# Fitting an antibody to the charged loops of a bacterial PAAR protein

A patch of loops rich in arginine and lysine poses an awkward problem for a binder. Its long, charged side chains are comfortable in water, so whatever covers them must compensate for the water it displaces. This site on a bacterial PAAR domain-containing protein mixed such residues with aspartates, small polar residues and proline.

Target sequence: MPGIARTSTDAAQGIITGPGSRTVRANNKKVSIERDNVAGHGDSPHSAPRLTSNYSNSVFADGKKVAKSGTVATCGHTVSPGSSDVKVP

Starting antibody Fv: VH: EVQLVESGGGVVQPGRSLRLSCAASEFTLSDYEMHWVRQAPGKGLEWVALIIYRSSSTYYADSVKGRFTISRDNSKNTLYLQMNSLRAEDTAVYYCARQLRDDDYYYSGMGVWGQGTTVTVSS VL: EIVMTQSPAFMSATPGDKVNISCKASQDIDNDLNWYQQKPGEAAIFIIQEASKLIPGISPRFSGSGYGTDFTLTINNIESEDAAYYFCLQDDMLPETFGGGTKVEIK

Binder residues carry the prefix H: for the heavy chain or L: for the light chain, and unprefixed residues belong to the target. Numbering is sequential along each chain. Every structure, gain, loss and tie described here was computed rather than measured.

Initially, H:Glu33 and L:Glu96 formed salt bridges with Arg22, while light-chain aspartates paired with Arg25, Lys29 and Lys30. Each mutant was built on and compared with the baseline, meaning the best design so far.

## Mutant 1

With valine in place of H:Tyr59 and leucine in place of H:Tyr107, the target was predicted to be held about equally tightly. Valine gave up the ring's packing on Thr23, and leucine only grazed Arg50, where tyrosine had packed and hydrogen-bonded. New contacts from H:Tyr105 to Glu34 and Lys64 may have compensated. The baseline stood.

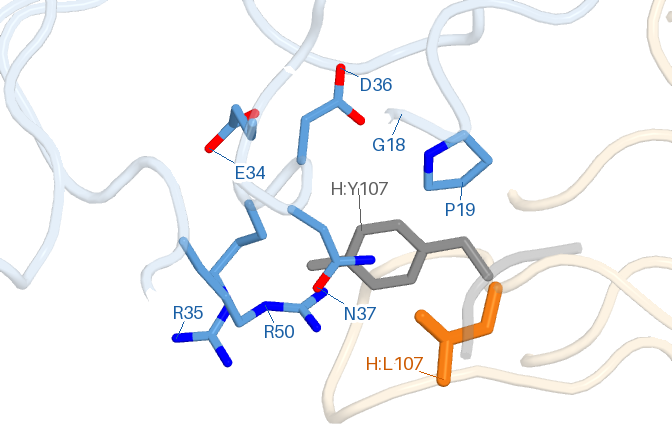
Leucine in place of H:Tyr107 near Pro19, Asn37 and Arg50, with the old side chain gray, the new one orange and target residues blue. These views use one predicted model apiece and draw its polar contacts as dashes; some don't hold up in repeat predictions, and the text doesn't count them.

## Mutant 2

Phenylalanine in place of H:Asp102 and tyrosine in place of L:Asp30 decreased predicted affinity and were dropped. H:Asp102 had only brushed Arg50, whereas L:Asp30, in CDR-L1, had hydrogen-bonded to Ser8 and formed a salt bridge with Lys29. Losing those polar links was a plausible cost, but the mutant could not be placed reliably on the target.

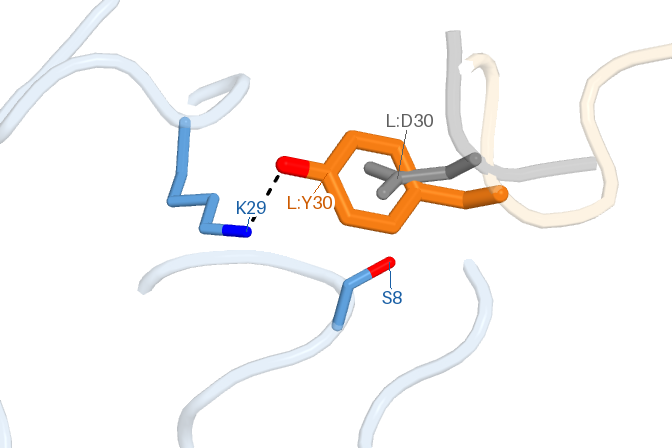
Tyrosine in place of L:Asp30, beside Ser8 and Lys29.

## Mutant 3

The computed binding call for aspartate in place of H:Gln99 and asparagine in place of L:Asp30 was a gain. In CDR-H3, aspartate turned a hydrogen bond with Arg22 into a salt bridge. Asparagine made the opposite trade at Lys29, keeping a hydrogen bond there while packing against Ser8.

Extra negative charge beside Arg22 may have helped, although neither swap was tested alone. Both entered the baseline.

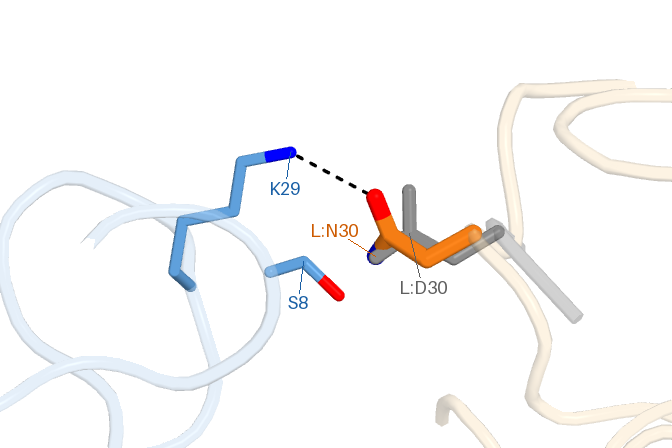
Asparagine in place of L:Asp30, beside Ser8 and Lys29.

## Mutant 4

With histidine in place of H:Asp99 and tryptophan in place of L:Asp92, the target was expected to be held far more weakly. The swaps removed the carboxylates that had paired with Arg22 and Arg25, respectively. No trustworthy pose emerged, but bulkier rings lacking negative charge were probably poor partners for these arginines. Neither was kept.

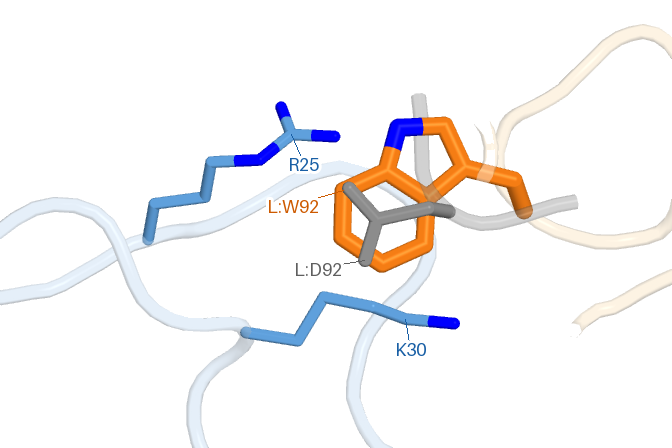
Tryptophan in place of L:Asp92, with Arg25 and Lys30.

## Mutant 5

Glutamine in place of L:Asp32 and threonine in place of L:Glu50 lowered modelled affinity, leaving the baseline unchanged. Glutamine reduced the salt bridge with Lys30 to a hydrogen bond, and the shorter threonine lost glutamate's hydrogen bond to Thr17. Either the missing charge or the missing reach could have been responsible.

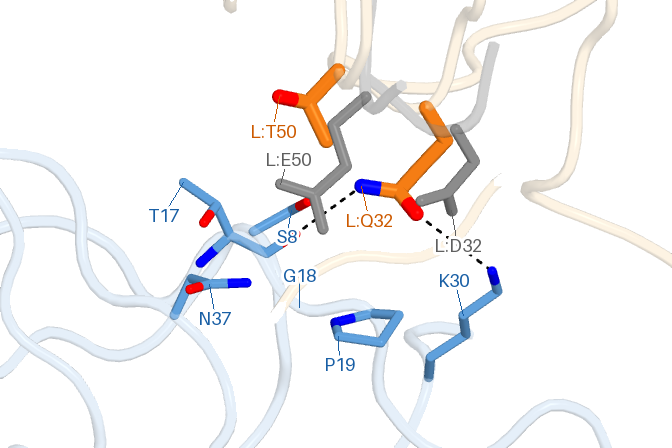
Glutamine in place of L:Asp32 and threonine in place of L:Glu50, with Lys30 and Thr17.

## Mutant 6

The binding prediction for aspartate in place of H:Tyr53 and tyrosine in place of H:Asp104 was essentially no change. In CDR-H2, aspartate formed a salt bridge with Lys64, which the ring had only skimmed. In CDR-H3, tyrosine surrendered a salt bridge and backbone hydrogen bond to Arg35. The effects may have cancelled, and neither swap was retained.

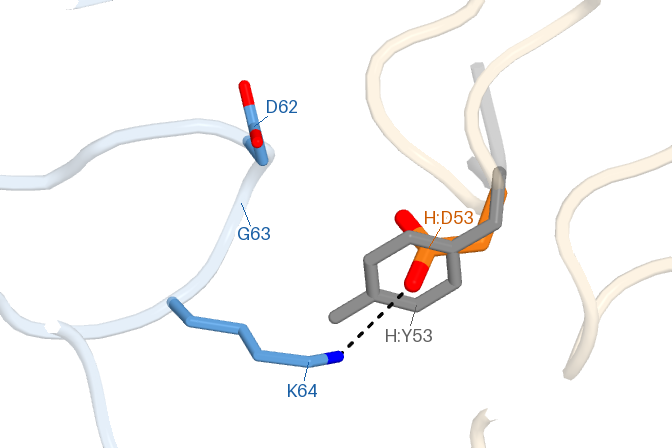
Aspartate in place of H:Tyr53, near Asp62, Gly63 and Lys64.

## Mutant 7

With methionine in place of H:Ile52 and arginine in place of L:Leu94, the modelled hold on the target was far weaker. Both original hydrophobic residues had lain lightly against Arg22. A new positive charge there could have repelled it, though the complex was too uncertain to confirm this. The pair was discarded.

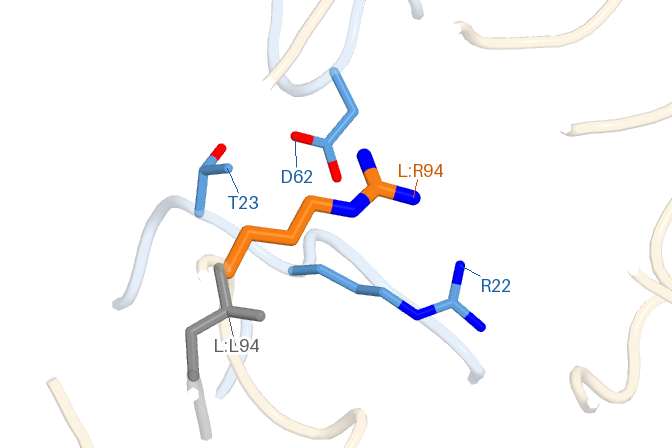
Arginine in place of L:Leu94, with Arg22, Thr23 and Asp62.

## Mutant 8

Glycine in place of L:Asn31 and threonine in place of L:Met93 hardly altered predicted affinity. Glycine shed faint contacts with Ser8 and Thr17, while threonine hydrogen-bonded to Arg25, which methionine had merely brushed. Such a bond may earn little when it replaces one to water. The baseline stayed.

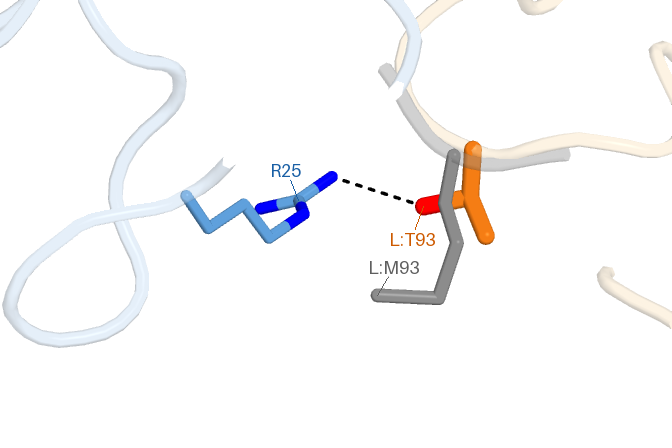
Threonine in place of L:Met93, beside Arg25.

## Mutant 9

The computed call for glutamine in place of H:Tyr106 and threonine in place of L:Asn31 was roughly a tie. Where tyrosine had made only glancing contacts, glutamine packed against Pro19, Arg35 and Arg50 and hydrogen-bonded to the Glu34 backbone. Threonine remained marginal at Thr17. The contacts did not explain why this closer fit brought no benefit, and neither swap was adopted.

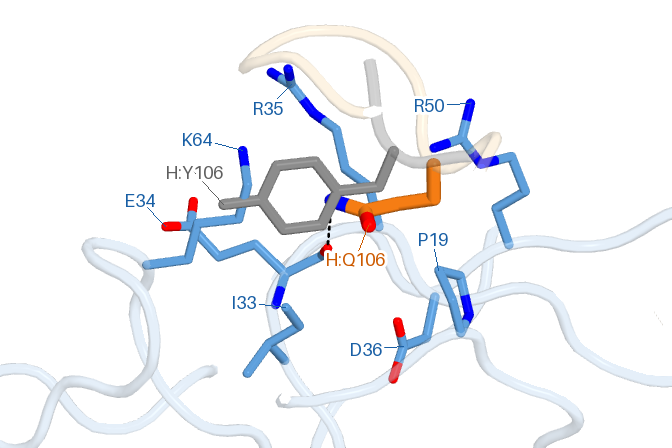
Glutamine in place of H:Tyr106, among Pro19, Glu34, Arg35 and Arg50.

## Mutant 10

With phenylalanine in place of H:Tyr107 and histidine in place of L:Leu94, the target was predicted to be held much more weakly. No dependable pose was found, and the baseline remained.

H:Tyr107 had no stable target contact in the baseline, so suspicion fell on L:Leu94, beside Arg22 and Thr23. Both polar replacements for this leucine had accompanied large losses, suggesting that it mattered more than its light contacts implied.

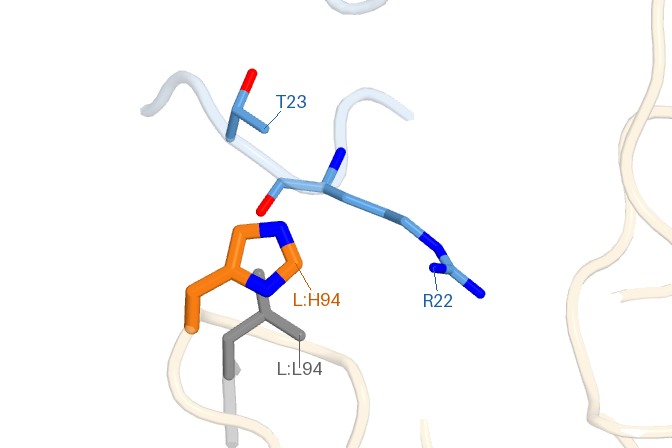
Histidine in place of L:Leu94, with Arg22 and Thr23.

## Mutant 11

Isoleucine in place of H:Leu50 and asparagine in place of H:Asp102 reduced computed affinity and were rejected. Isoleucine still rested against Arg22, but position 102 lost its backbone hydrogen bond to Lys64. Packing also disappeared between H:Ser108 and Pro19 and between L:Asn30 and Ser8, so these conservative swaps may have shifted the wider fit.

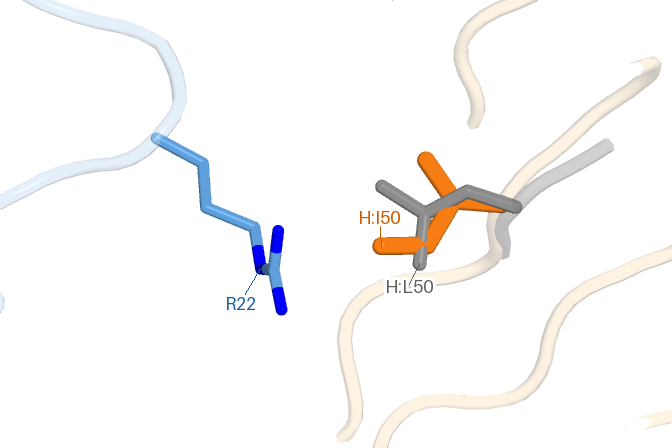
Isoleucine in place of H:Leu50, beside Arg22.

## Mutant 12

The predicted binding call for glutamate in place of H:Tyr106 and tryptophan in place of L:Asp91 was no appreciable change. Glutamate exchanged tyrosine's loose contacts for a backbone hydrogen bond to Asn37, finding no salt bridge. Tryptophan lay against Pro19, whereas aspartate had grazed Lys30. This part of CDR-L3 apparently had room for bulk, but the baseline was kept.

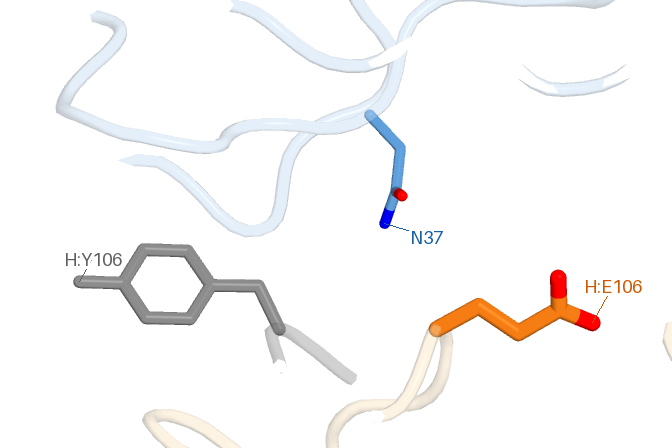
Glutamate in place of H:Tyr106 near Asn37, with the old binder laid onto the new pose.

## Mutant 13

With threonine in place of H:Tyr105 and arginine in place of H:Tyr107, the expected grip stayed about the same. H:Tyr105 had skimmed Arg35 and Arg50, and threonine skimmed only Arg50. Neither residue at position 107 engaged the target steadily, which probably explained why a positive charge was tolerated. Neither swap went forward.

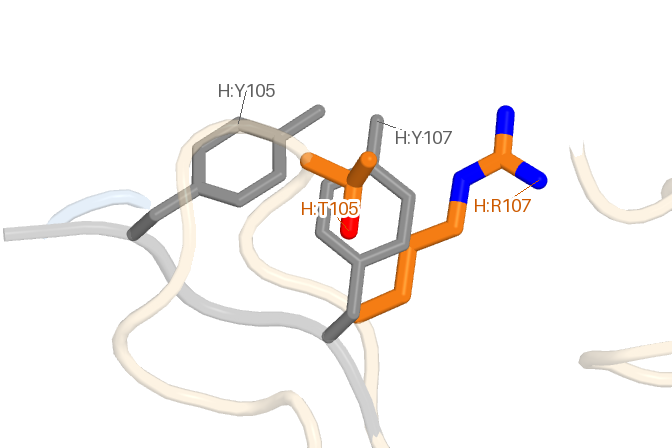
Threonine in place of H:Tyr105 and arginine in place of H:Tyr107, with the old binder laid onto the new pose.

## Mutant 14

Tyrosine in place of H:Ser108 and aspartate in place of L:Glu50 greatly increased predicted affinity, and both joined the baseline. Serine had packed against Pro19, while tyrosine covered Gly18 as well. Glycine's exposed backbone and proline's ring offer a good seat for an aromatic side chain. Nearby, H:Asp104 gained a salt bridge with Arg50, and H:Tyr105 and H:Tyr106 gained backbone hydrogen bonds to Asn37.

The shorter L:Asp50 lost the hydrogen bond to Thr17. Tyrosine thus looked the likelier contributor, but the swaps were not separated, and aspartate may have made room for it.

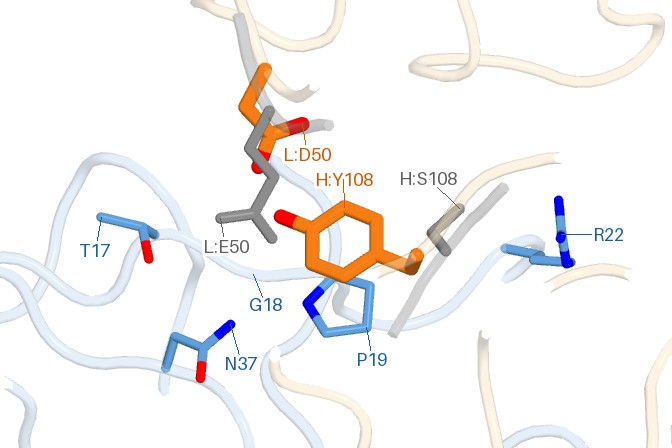
Tyrosine in place of H:Ser108 and aspartate in place of L:Glu50, near Thr17, Gly18 and Pro19.

## Mutant 15

The computed binding call for tyrosine in place of L:Asn30 and glutamate in place of L:Asp50 was a large loss. Tyrosine packed against Ser8 and Lys29 but lacked asparagine's hydrogen bond, and the restored glutamate did not recover its bond to Thr17. The links from H:Asp104 to Arg50 and from H:Tyr105 to Asn37 also vanished.

As in mutant 2, a ring at light-chain position 30 accompanied a setback, although glutamate could have shared the blame. The baseline held.

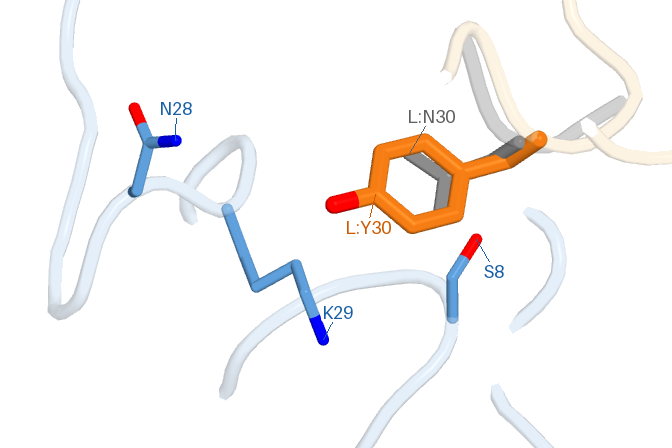
Tyrosine in place of L:Asn30, with Ser8, Asn28 and Lys29.

## Mutant 16

With threonine in place of both L:Asn31 and L:Lys53, the target was predicted to be held more tightly, and the pair was carried forward. The old residues had only brushed Thr17 and Asn37, respectively, and neither threonine made lasting contact. Elsewhere, H:Arg101 gained a hydrogen bond to Asn37 and H:Tyr105 a backbone bond to Arg50, while H:Asp99 and H:Asp102 lost salt bridges.

Removing a lysine near a basic surface may have eased repulsion, but the contacts gave no clear explanation.

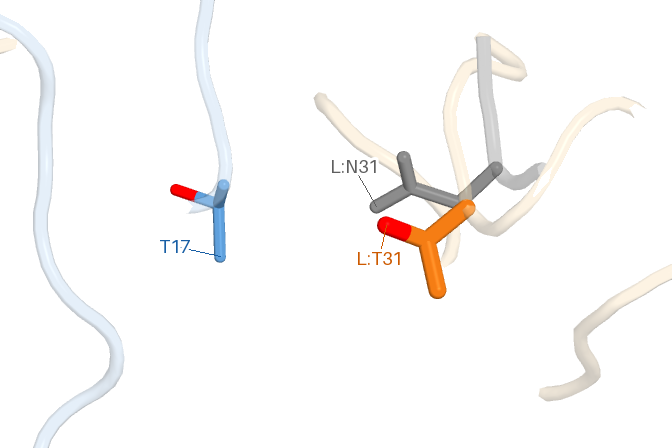
Threonine in place of L:Asn31, with Thr17.

## Mutant 17

Asparagine in place of H:Tyr59 and aspartate in place of L:Glu96 raised modelled affinity, and both were kept. Asparagine gave up packing against Thr23, as valine had in mutant 1. Aspartate preserved the salt bridge with Arg22, although H:Leu50 no longer packed against that arginine. A shorter acid may sacrifice less flexibility on pairing, but the contacts alone did not account for the gain.

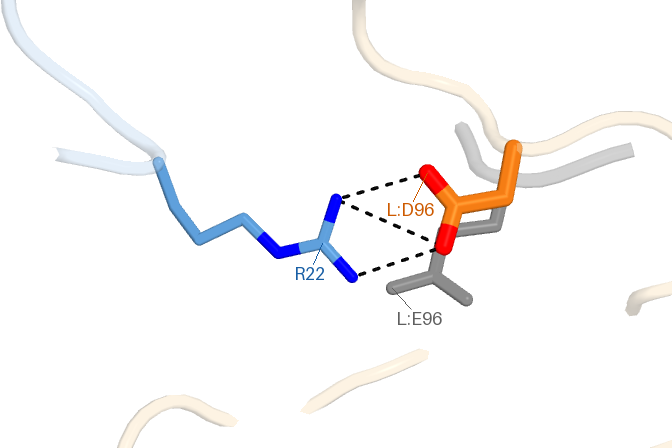
Aspartate in place of L:Glu96, beside Arg22.

## What the target wanted

Mutant 17 was the best design overall, with predicted binding far better than at the start. It combined the swaps of mutants 3, 14, 16 and 17.

Final design: VH: EVQLVESGGGVVQPGRSLRLSCAASEFTLSDYEMHWVRQAPGKGLEWVALIIYRSSSTNYADSVKGRFTISRDNSKNTLYLQMNSLRAEDTAVYYCARDLRDDDYYYYGMGVWGQGTTVTVSS VL: EIVMTQSPAFMSATPGDKVNISCKASQDINTDLNWYQQKPGEAAIFIIQDASTLIPGISPRFSGSGYGTDFTLTINNIESEDAAYYFCLQDDMLPDTFGGGTKVEIK

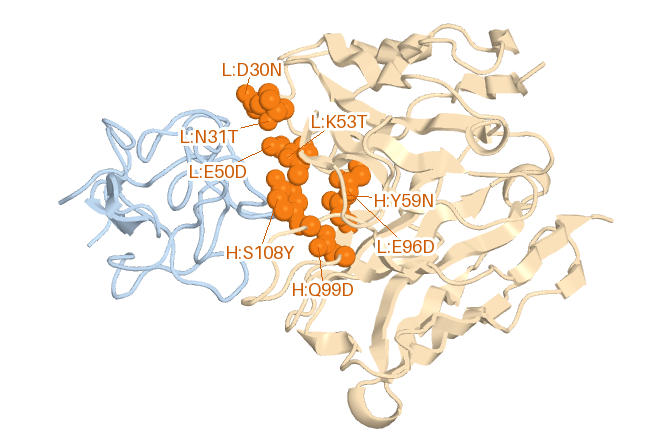
The whole final complex, with the target pale blue, the binder pale orange and side chains that differ from the start as orange spheres.

The predictions favored acids placed directly against the target's basic residues: H:Glu33 and L:Asp96 at Arg22, L:Asp92 at Arg25, L:Asp32 at Lys30 and H:Asp103 at Lys64. Hydrophobic H:Ile52 and L:Leu94 completed the setting around Arg22. Beside Ser8 and Lys29, the small, polar L:Asn30 sufficed without a charge.

In CDR-H3, they favored an aromatic ring at position 108 over Gly18 and Pro19, supported by H:Arg101 and by backbone hydrogen bonds to Arg35, Asn37 and Arg50. At the margins, smaller side chains served at H:59, L:50 and L:53.

Because swaps came in pairs, preferences at single positions remained inferences. With that caution, the predictions argued against tyrosine at L:30, against polar or positive replacements for L:Leu94, and against removing the acids that faced Arg22, Arg25 and Lys30.